# Designing a minibinder for a DUF7344 protein

A phenylalanine on a helix of the target, a DUF7344 domain-containing protein from Halomicroarcula, offers a broad, nonpolar ring for a binder to gather around. The starting design is a helical minibinder of 65 residues.

Target sequence: MPGTSTTQLALTAFDLFQDEQRIRVLELLLEAESPFYCRELILQFQEQASEPAPSEADLLADFHHVHLPIFDEAGVIDYEREQLCVTQINEEKLDALLEATRIVVNSLTEE

Starting design: PEYDEARYAFARLVIALKKFKENPNDPELKKELEEAFEFFESSPGVSDFLYDLARKAVDRLLRKA

That ring is target Phe14. All structures and binding changes described here are a model's predictions, not experimental observations. Each design makes swaps in the binder and is compared with the incumbent, the best design so far.

## Phenylalanine 10 to glutamine, lysine 56 to glutamine

Problem. Binder Phe10, in helix 1, rests on target Ala10, Phe14 and Val104. Lys56, in helix 3, touches target Leu108. What if both become glutamine?

Solution. Computed binding goes down, and no reliable pose emerges. A polar amide probably suits Phe10's nonpolar surroundings poorly, though either swap could be responsible.

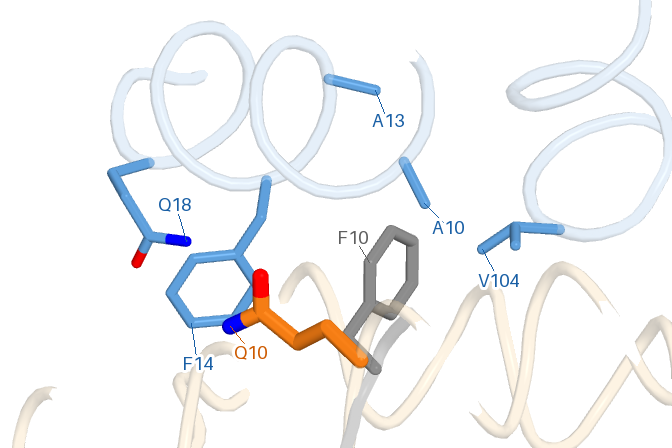
Phenylalanine 10 to glutamine, overlaid on the earlier pose near Ala10, Phe14 and Val104, with the old side chain gray, the new orange and target residues blue. In every panel, a dashed line is a polar contact in that particular model; the text goes by what most predictions agree on, which may be fewer bonds.

## Phenylalanine 10 to tyrosine, arginine 60 to lysine

Problem. Phe10 lies against target Phe14, and Arg60, in helix 3, against target Ser107. What do an added hydroxyl and a shorter cation do?

Solution. The predicted effect is roughly neutral, so the incumbent stays. Both swaps conserve much of the chemistry, but the pose is too uncertain to interpret.

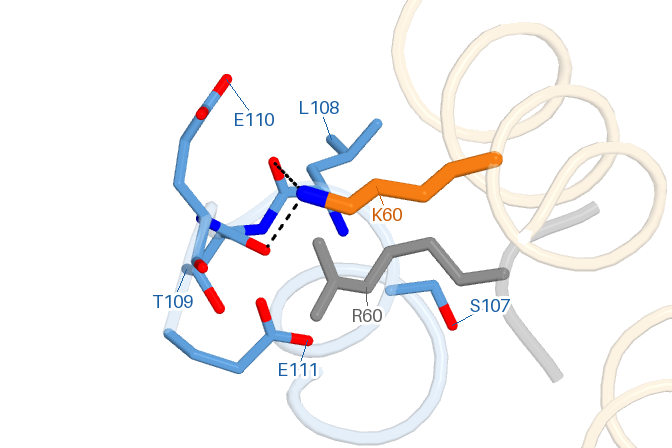
Arginine 60 to lysine, near target Ser107 and Glu110.

## Lysine 56 to arginine

Problem. Lys56 leans on target Leu108. How does arginine compare?

Solution. Computed binding hardly moves, and the swap is dropped. Arg56 touches the same leucine, which either long side chain can presumably cover.

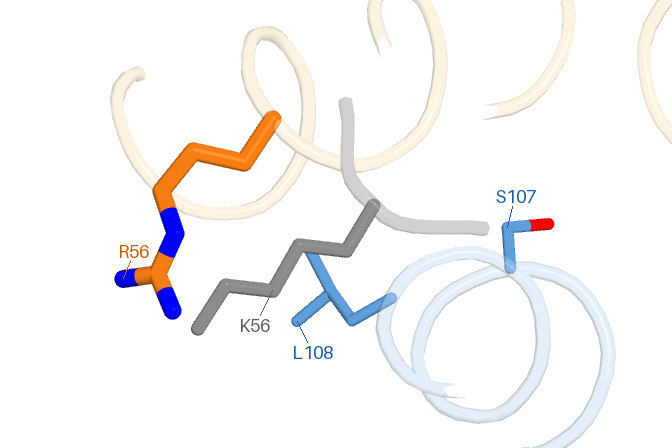
Lysine 56 to arginine, beside target Ser107 and Leu108.

## Alanine 57 to serine

Problem. Ala57, in helix 3, sits against target Val104. Does a hydroxyl matter here?

Solution. The calculation is indifferent, and alanine stays. Ser57 keeps the contact and hydrogen-bonds to the backbone of Val104, perhaps only repaying the cost of shedding water.

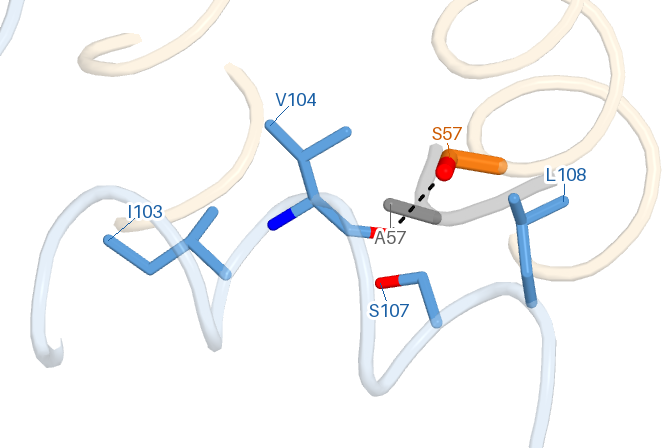
Alanine 57 to serine, near target Ile103 and Val104.

## Arginine 60 to valine

Problem. Arg60 touches target Ser107. What follows from a short, uncharged replacement?

Solution. Predicted binding is about level, leaving the incumbent in place. The pose is unreliable, but Arg60 seems to contribute little in this design.

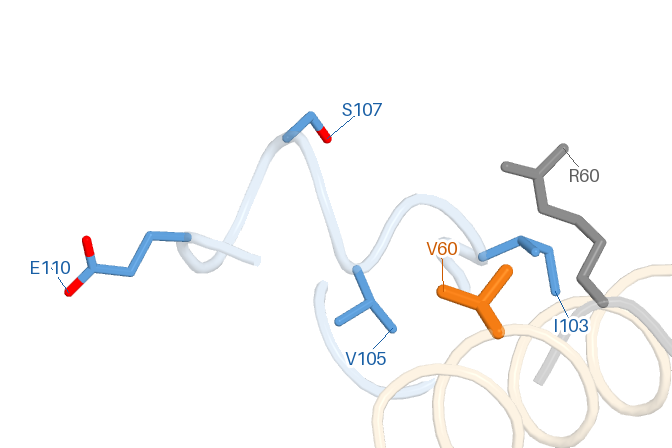
Arginine 60 to valine, near target Ser107 and Glu110.

## Phenylalanine 10 to leucine, lysine 18 to tyrosine

Problem. In helix 1, Phe10 meets target Ala10, Phe14 and Val104, while Lys18 meets target Ile103. How do leucine and tyrosine fare?

Solution. The pair is computed to be unfavorable and has no dependable pose. Leucine may fill less space than the ring, but Tyr18 could also be at fault.

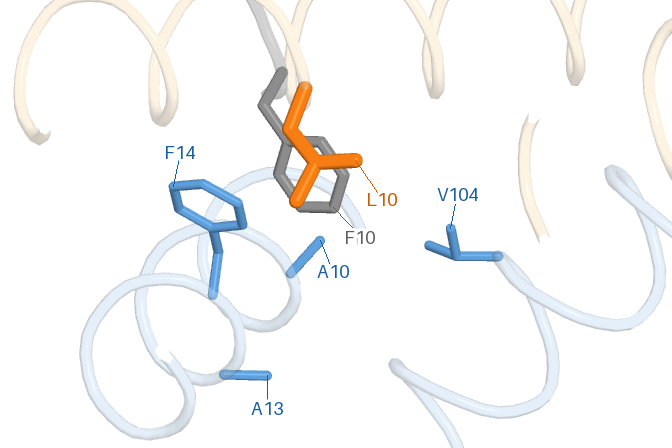
Phenylalanine 10 to leucine, among target Ala10, Phe14 and Val104.

## Lysine 21 to glutamate

Problem. Lys21, in helix 1, makes no lasting contact with the target. What does reversing its charge do?

Solution. Computed binding goes up sharply, and this becomes the incumbent. Glu21 forms a salt bridge with target Arg102 and lies against Ile103, so attraction probably replaces repulsion. Elsewhere, binder Phe10 shifts from target Ala10 to Ala13, Ser47 hydrogen-bonds to target Gln18, and Phe49 reaches target Asp19. Binder Tyr3 loses its hydrogen bond to target Asp15.

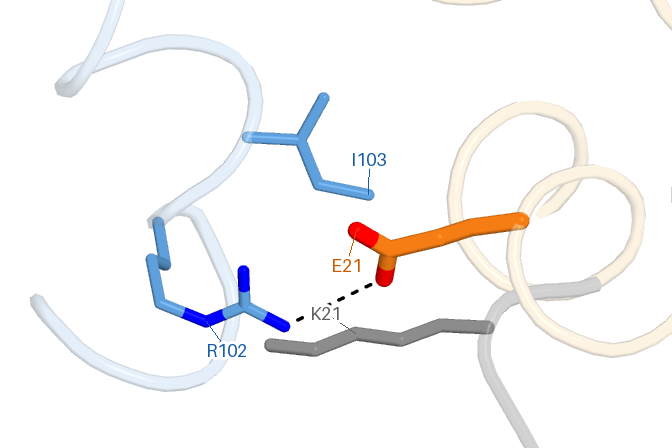
Lysine 21 to glutamate, beside target Arg102 and Ile103.

## Phenylalanine 49 to tryptophan

Problem. Phe49, in helix 3, spans target Asp19, Glu20, Ile23 and Leu108. What does a larger ring do?

Solution. The swap is predicted to weaken binding. Trp49 keeps those partners, but binder Phe10 loses target Ala13 and Leu53 loses target Val104. The bulk may disturb nearby packing, outweighing new hydrogen bonds to target Asp15 and Gln18.

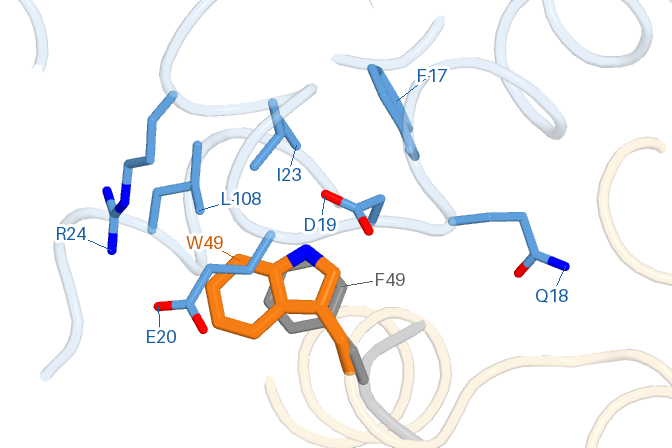
Phenylalanine 49 to tryptophan, near target Asp19, Glu20, Ile23 and Leu108.

## Arginine 7 to glutamine, alanine 54 to serine

Problem. Arg7, in helix 1, touches target Leu11 and Phe14 and forms a salt bridge with Asp15. Ala54, in helix 3, grazes target Val104. What is the joint effect?

Solution. The calculation favors the pair, and both swaps join the incumbent. Gln7 retains only Phe14, Ser54 still just brushes Val104, and binder Lys56 eases off target Ser107. These contacts do not explain the gain, and neither swap can take sole credit.

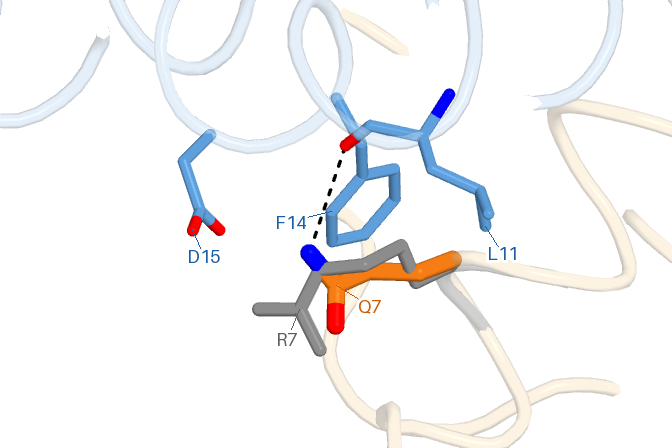
Arginine 7 to glutamine, near target Leu11, Phe14 and Asp15.

## Glutamate 21 to glutamine, phenylalanine 49 to tyrosine

Problem. Glu21 pairs with target Arg102 and touches Ile103, while Phe49 covers target Asp19, Glu20, Ile23 and Leu108. What do these similarly shaped replacements do?

Solution. The predicted effect is strongly negative, with no trustworthy pose. Neutral glutamine cannot form the salt bridge, a likely cause, although Tyr49 may contribute.

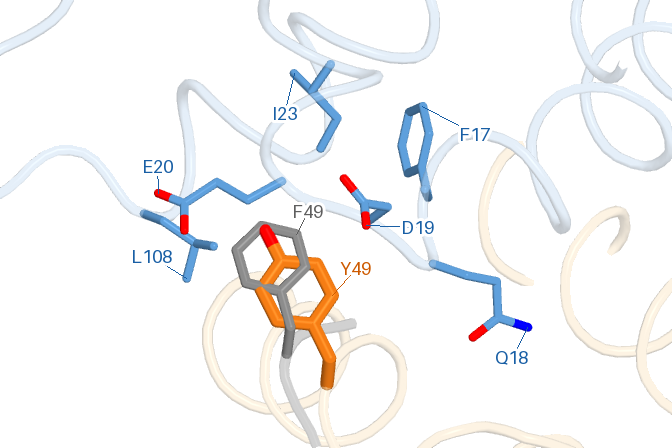
Phenylalanine 49 to tyrosine, near target Asp19, Glu20 and Ile23.

## Phenylalanine 10 to tyrosine, lysine 56 to arginine

Problem. Phe10 now nestles among target Ala10, Ala13, Phe14, Phe17 and Val104, while Lys56 skims target Ser107. How does this combination fare?

Solution. The calculation disfavors it. Tyr10 holds only Ala10 and Phe14. Arg56 gains a hydrogen bond to the backbone of Ser107, apparently too little to offset the lost packing.

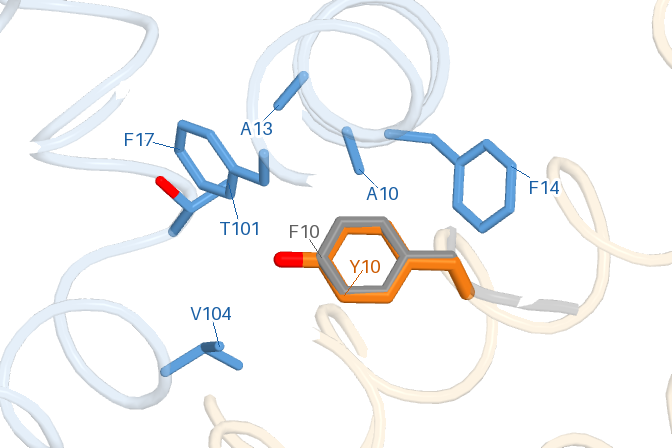
Phenylalanine 10 to tyrosine, among target Ala13, Phe14 and Phe17.

## Phenylalanine 10 to tyrosine

Problem. Phe10 fills the same nonpolar pocket beside target Phe14. What does tyrosine do alone?

Solution. Computed binding goes down steeply. Tyr10 again loses Ala13, Phe17 and Val104, suggesting that the hydroxyl fits poorly and that Arg56 softened the previous loss. The earlier neutral result with tyrosine involved Lys60 and an incumbent whose ring was perhaps less snugly seated.

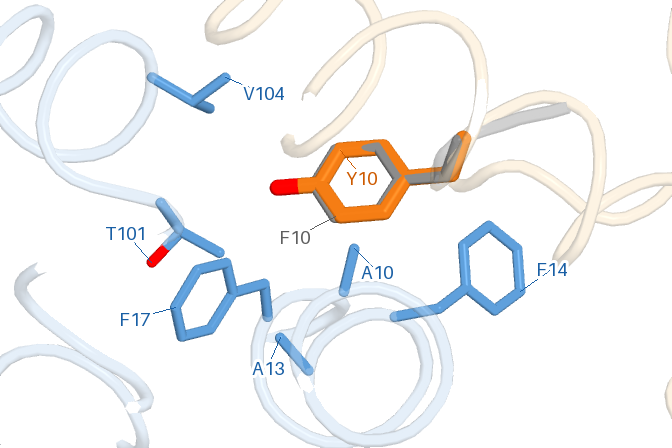
Phenylalanine 10 to tyrosine, near target Ala10, Phe17 and Val104.

## Phenylalanine 10 to tyrosine, leucine 53 to arginine

Problem. Phe10 and Leu53, in helix 3, both touch target Val104. Leu53 also contacts target Leu108 and Ser107, hydrogen-bonding to the latter through its backbone. What happens when both change?

Solution. The pair is computed to be highly unfavorable. Tyr10 keeps Val104 but loses Ala13 and Phe17, while Arg53 only grazes the target. Binder Ala57 and Arg60 lose hydrogen bonds to Ser107, so both helices appear less well seated.

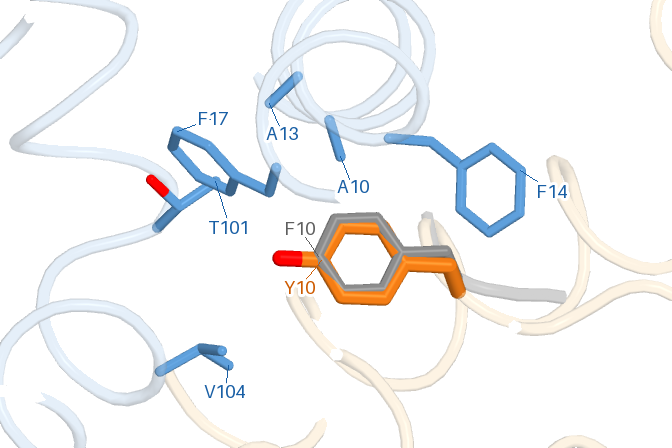
Phenylalanine 10 to tyrosine, beside target Ala10, Phe14 and Val104.

## Leucine 53 to arginine

Problem. Leu53 lies against target Val104, Ser107 and Leu108. What does arginine do by itself?

Solution. It is predicted to weaken binding greatly. Arg53 touches Leu108 and bonds to the backbone of Ser107 but leaves Val104, and the bonds from binder Ala57 and Arg60 to Ser107 vanish again. A long, charged chain probably cannot reproduce leucine's compact packing.

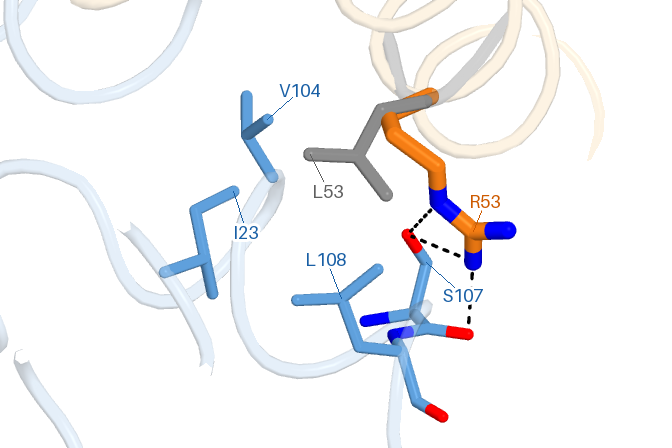
Leucine 53 to arginine, near target Val104, Ser107 and Leu108.

## Leucine 17 to tyrosine, leucine 61 to valine

Problem. Leu17, in helix 1, and Leu61, in helix 3, both touch target Ile103. What if one grows and the other shrinks?

Solution. The predicted effect is negative. Tyr17 keeps Ile103, reaches Arg102 and hydrogen-bonds to Asn106, but Val61 falls out of steady contact. Binder Glu21, Phe49 and Leu53 also lose nonpolar contacts, which may outweigh the new polar ones.

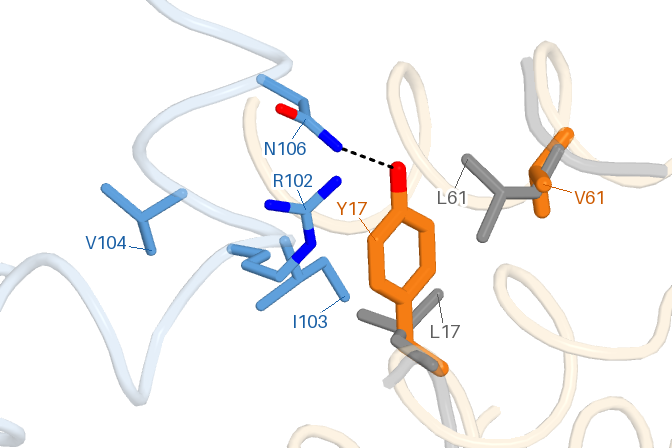
Leucine 17 to tyrosine and leucine 61 to valine, around target Arg102, Ile103 and Asn106.

## Glutamate 21 to arginine

Problem. Glu21 touches target Ile103 and forms a salt bridge with Arg102. How does arginine behave here?

Solution. The calculation strongly disfavors it and finds no convincing pose. Like the original lysine, it presumably sets a positive charge against Arg102.

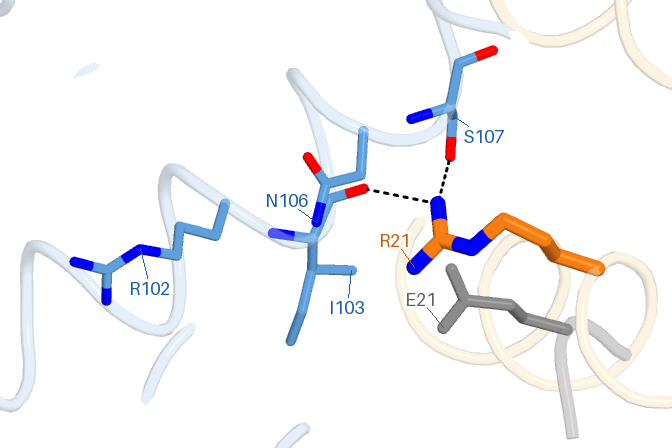
Glutamate 21 to arginine, near target Arg102 and Ile103.

## Glutamate 21 to aspartate, alanine 57 to phenylalanine

Problem. Glu21 meets target Arg102 and Ile103. Ala57 touches Ile103 too, and its backbone bonds to target Ser107. What do a shorter acid and a bulky ring do?

Solution. Computed binding goes down markedly. Asp21 keeps the salt bridge but loses Ile103. Phe57 touches Ile103 and Asn106, while backbone bonds from binder positions 53 and 57 to Ser107 disappear. The ring may push helix 3 away, though the swaps cannot be judged separately.

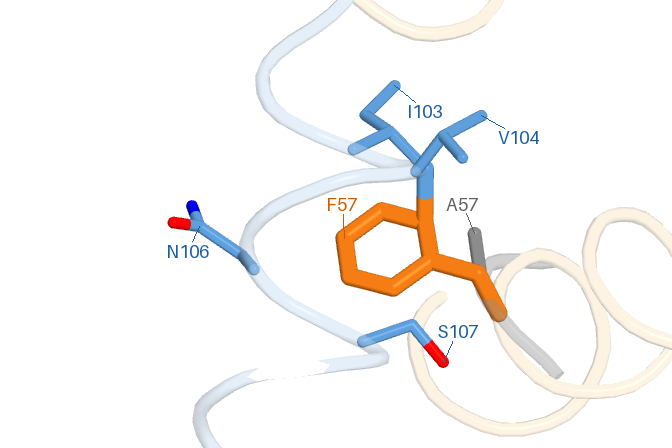
Alanine 57 to phenylalanine, near target Ile103, Asn106 and Ser107.

## What this target wants from a binder

The best design carries lysine 21 to glutamate, arginine 7 to glutamine and alanine 54 to serine. It has a confidently modelled interface and is predicted to bind far better than the start.

Final design: PEYDEAQYAFARLVIALKKFEENPNDPELKKELEEAFEFFESSPGVSDFLYDLSRKAVDRLLRKA

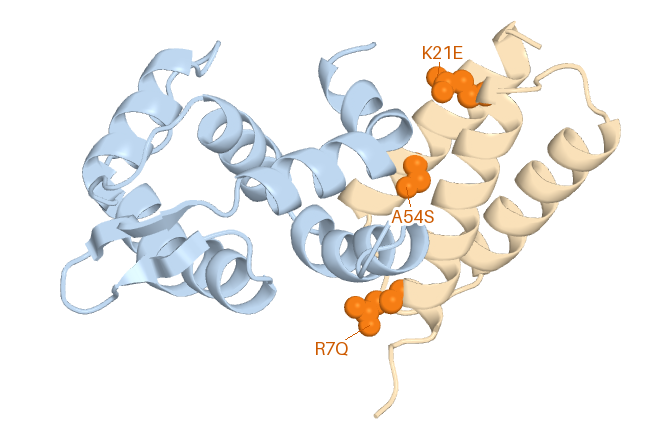
The final complex, with the target pale blue, the binder pale orange and side chains that differ from the start as orange spheres.

The predictions favor a nonpolar core with a well-placed negative charge at its edge. Binder Phe10 suits the pocket around target Phe14, Phe17 and Val104, while Leu53 covers Val104 and Leu108. Position 21 is best served by glutamate, which reaches both target Arg102 and Ile103.

Phenylalanine is preferred at binder position 49, beside target Ile23. Leu17, Leu61 and a small residue at 57 accompany it in the best design, all against Ile103, though the evidence for them comes mostly from paired swaps. Gln7 and Ser54 are favored together, while positions 56 and 60 appear tolerant in the starting design.

The predictions advise against a positive charge at 21, arginine at 53, tryptophan at 49 and, in the improved interface, tyrosine at 10. Extra hydrogen bonds do not appear to repay the loss of nonpolar packing.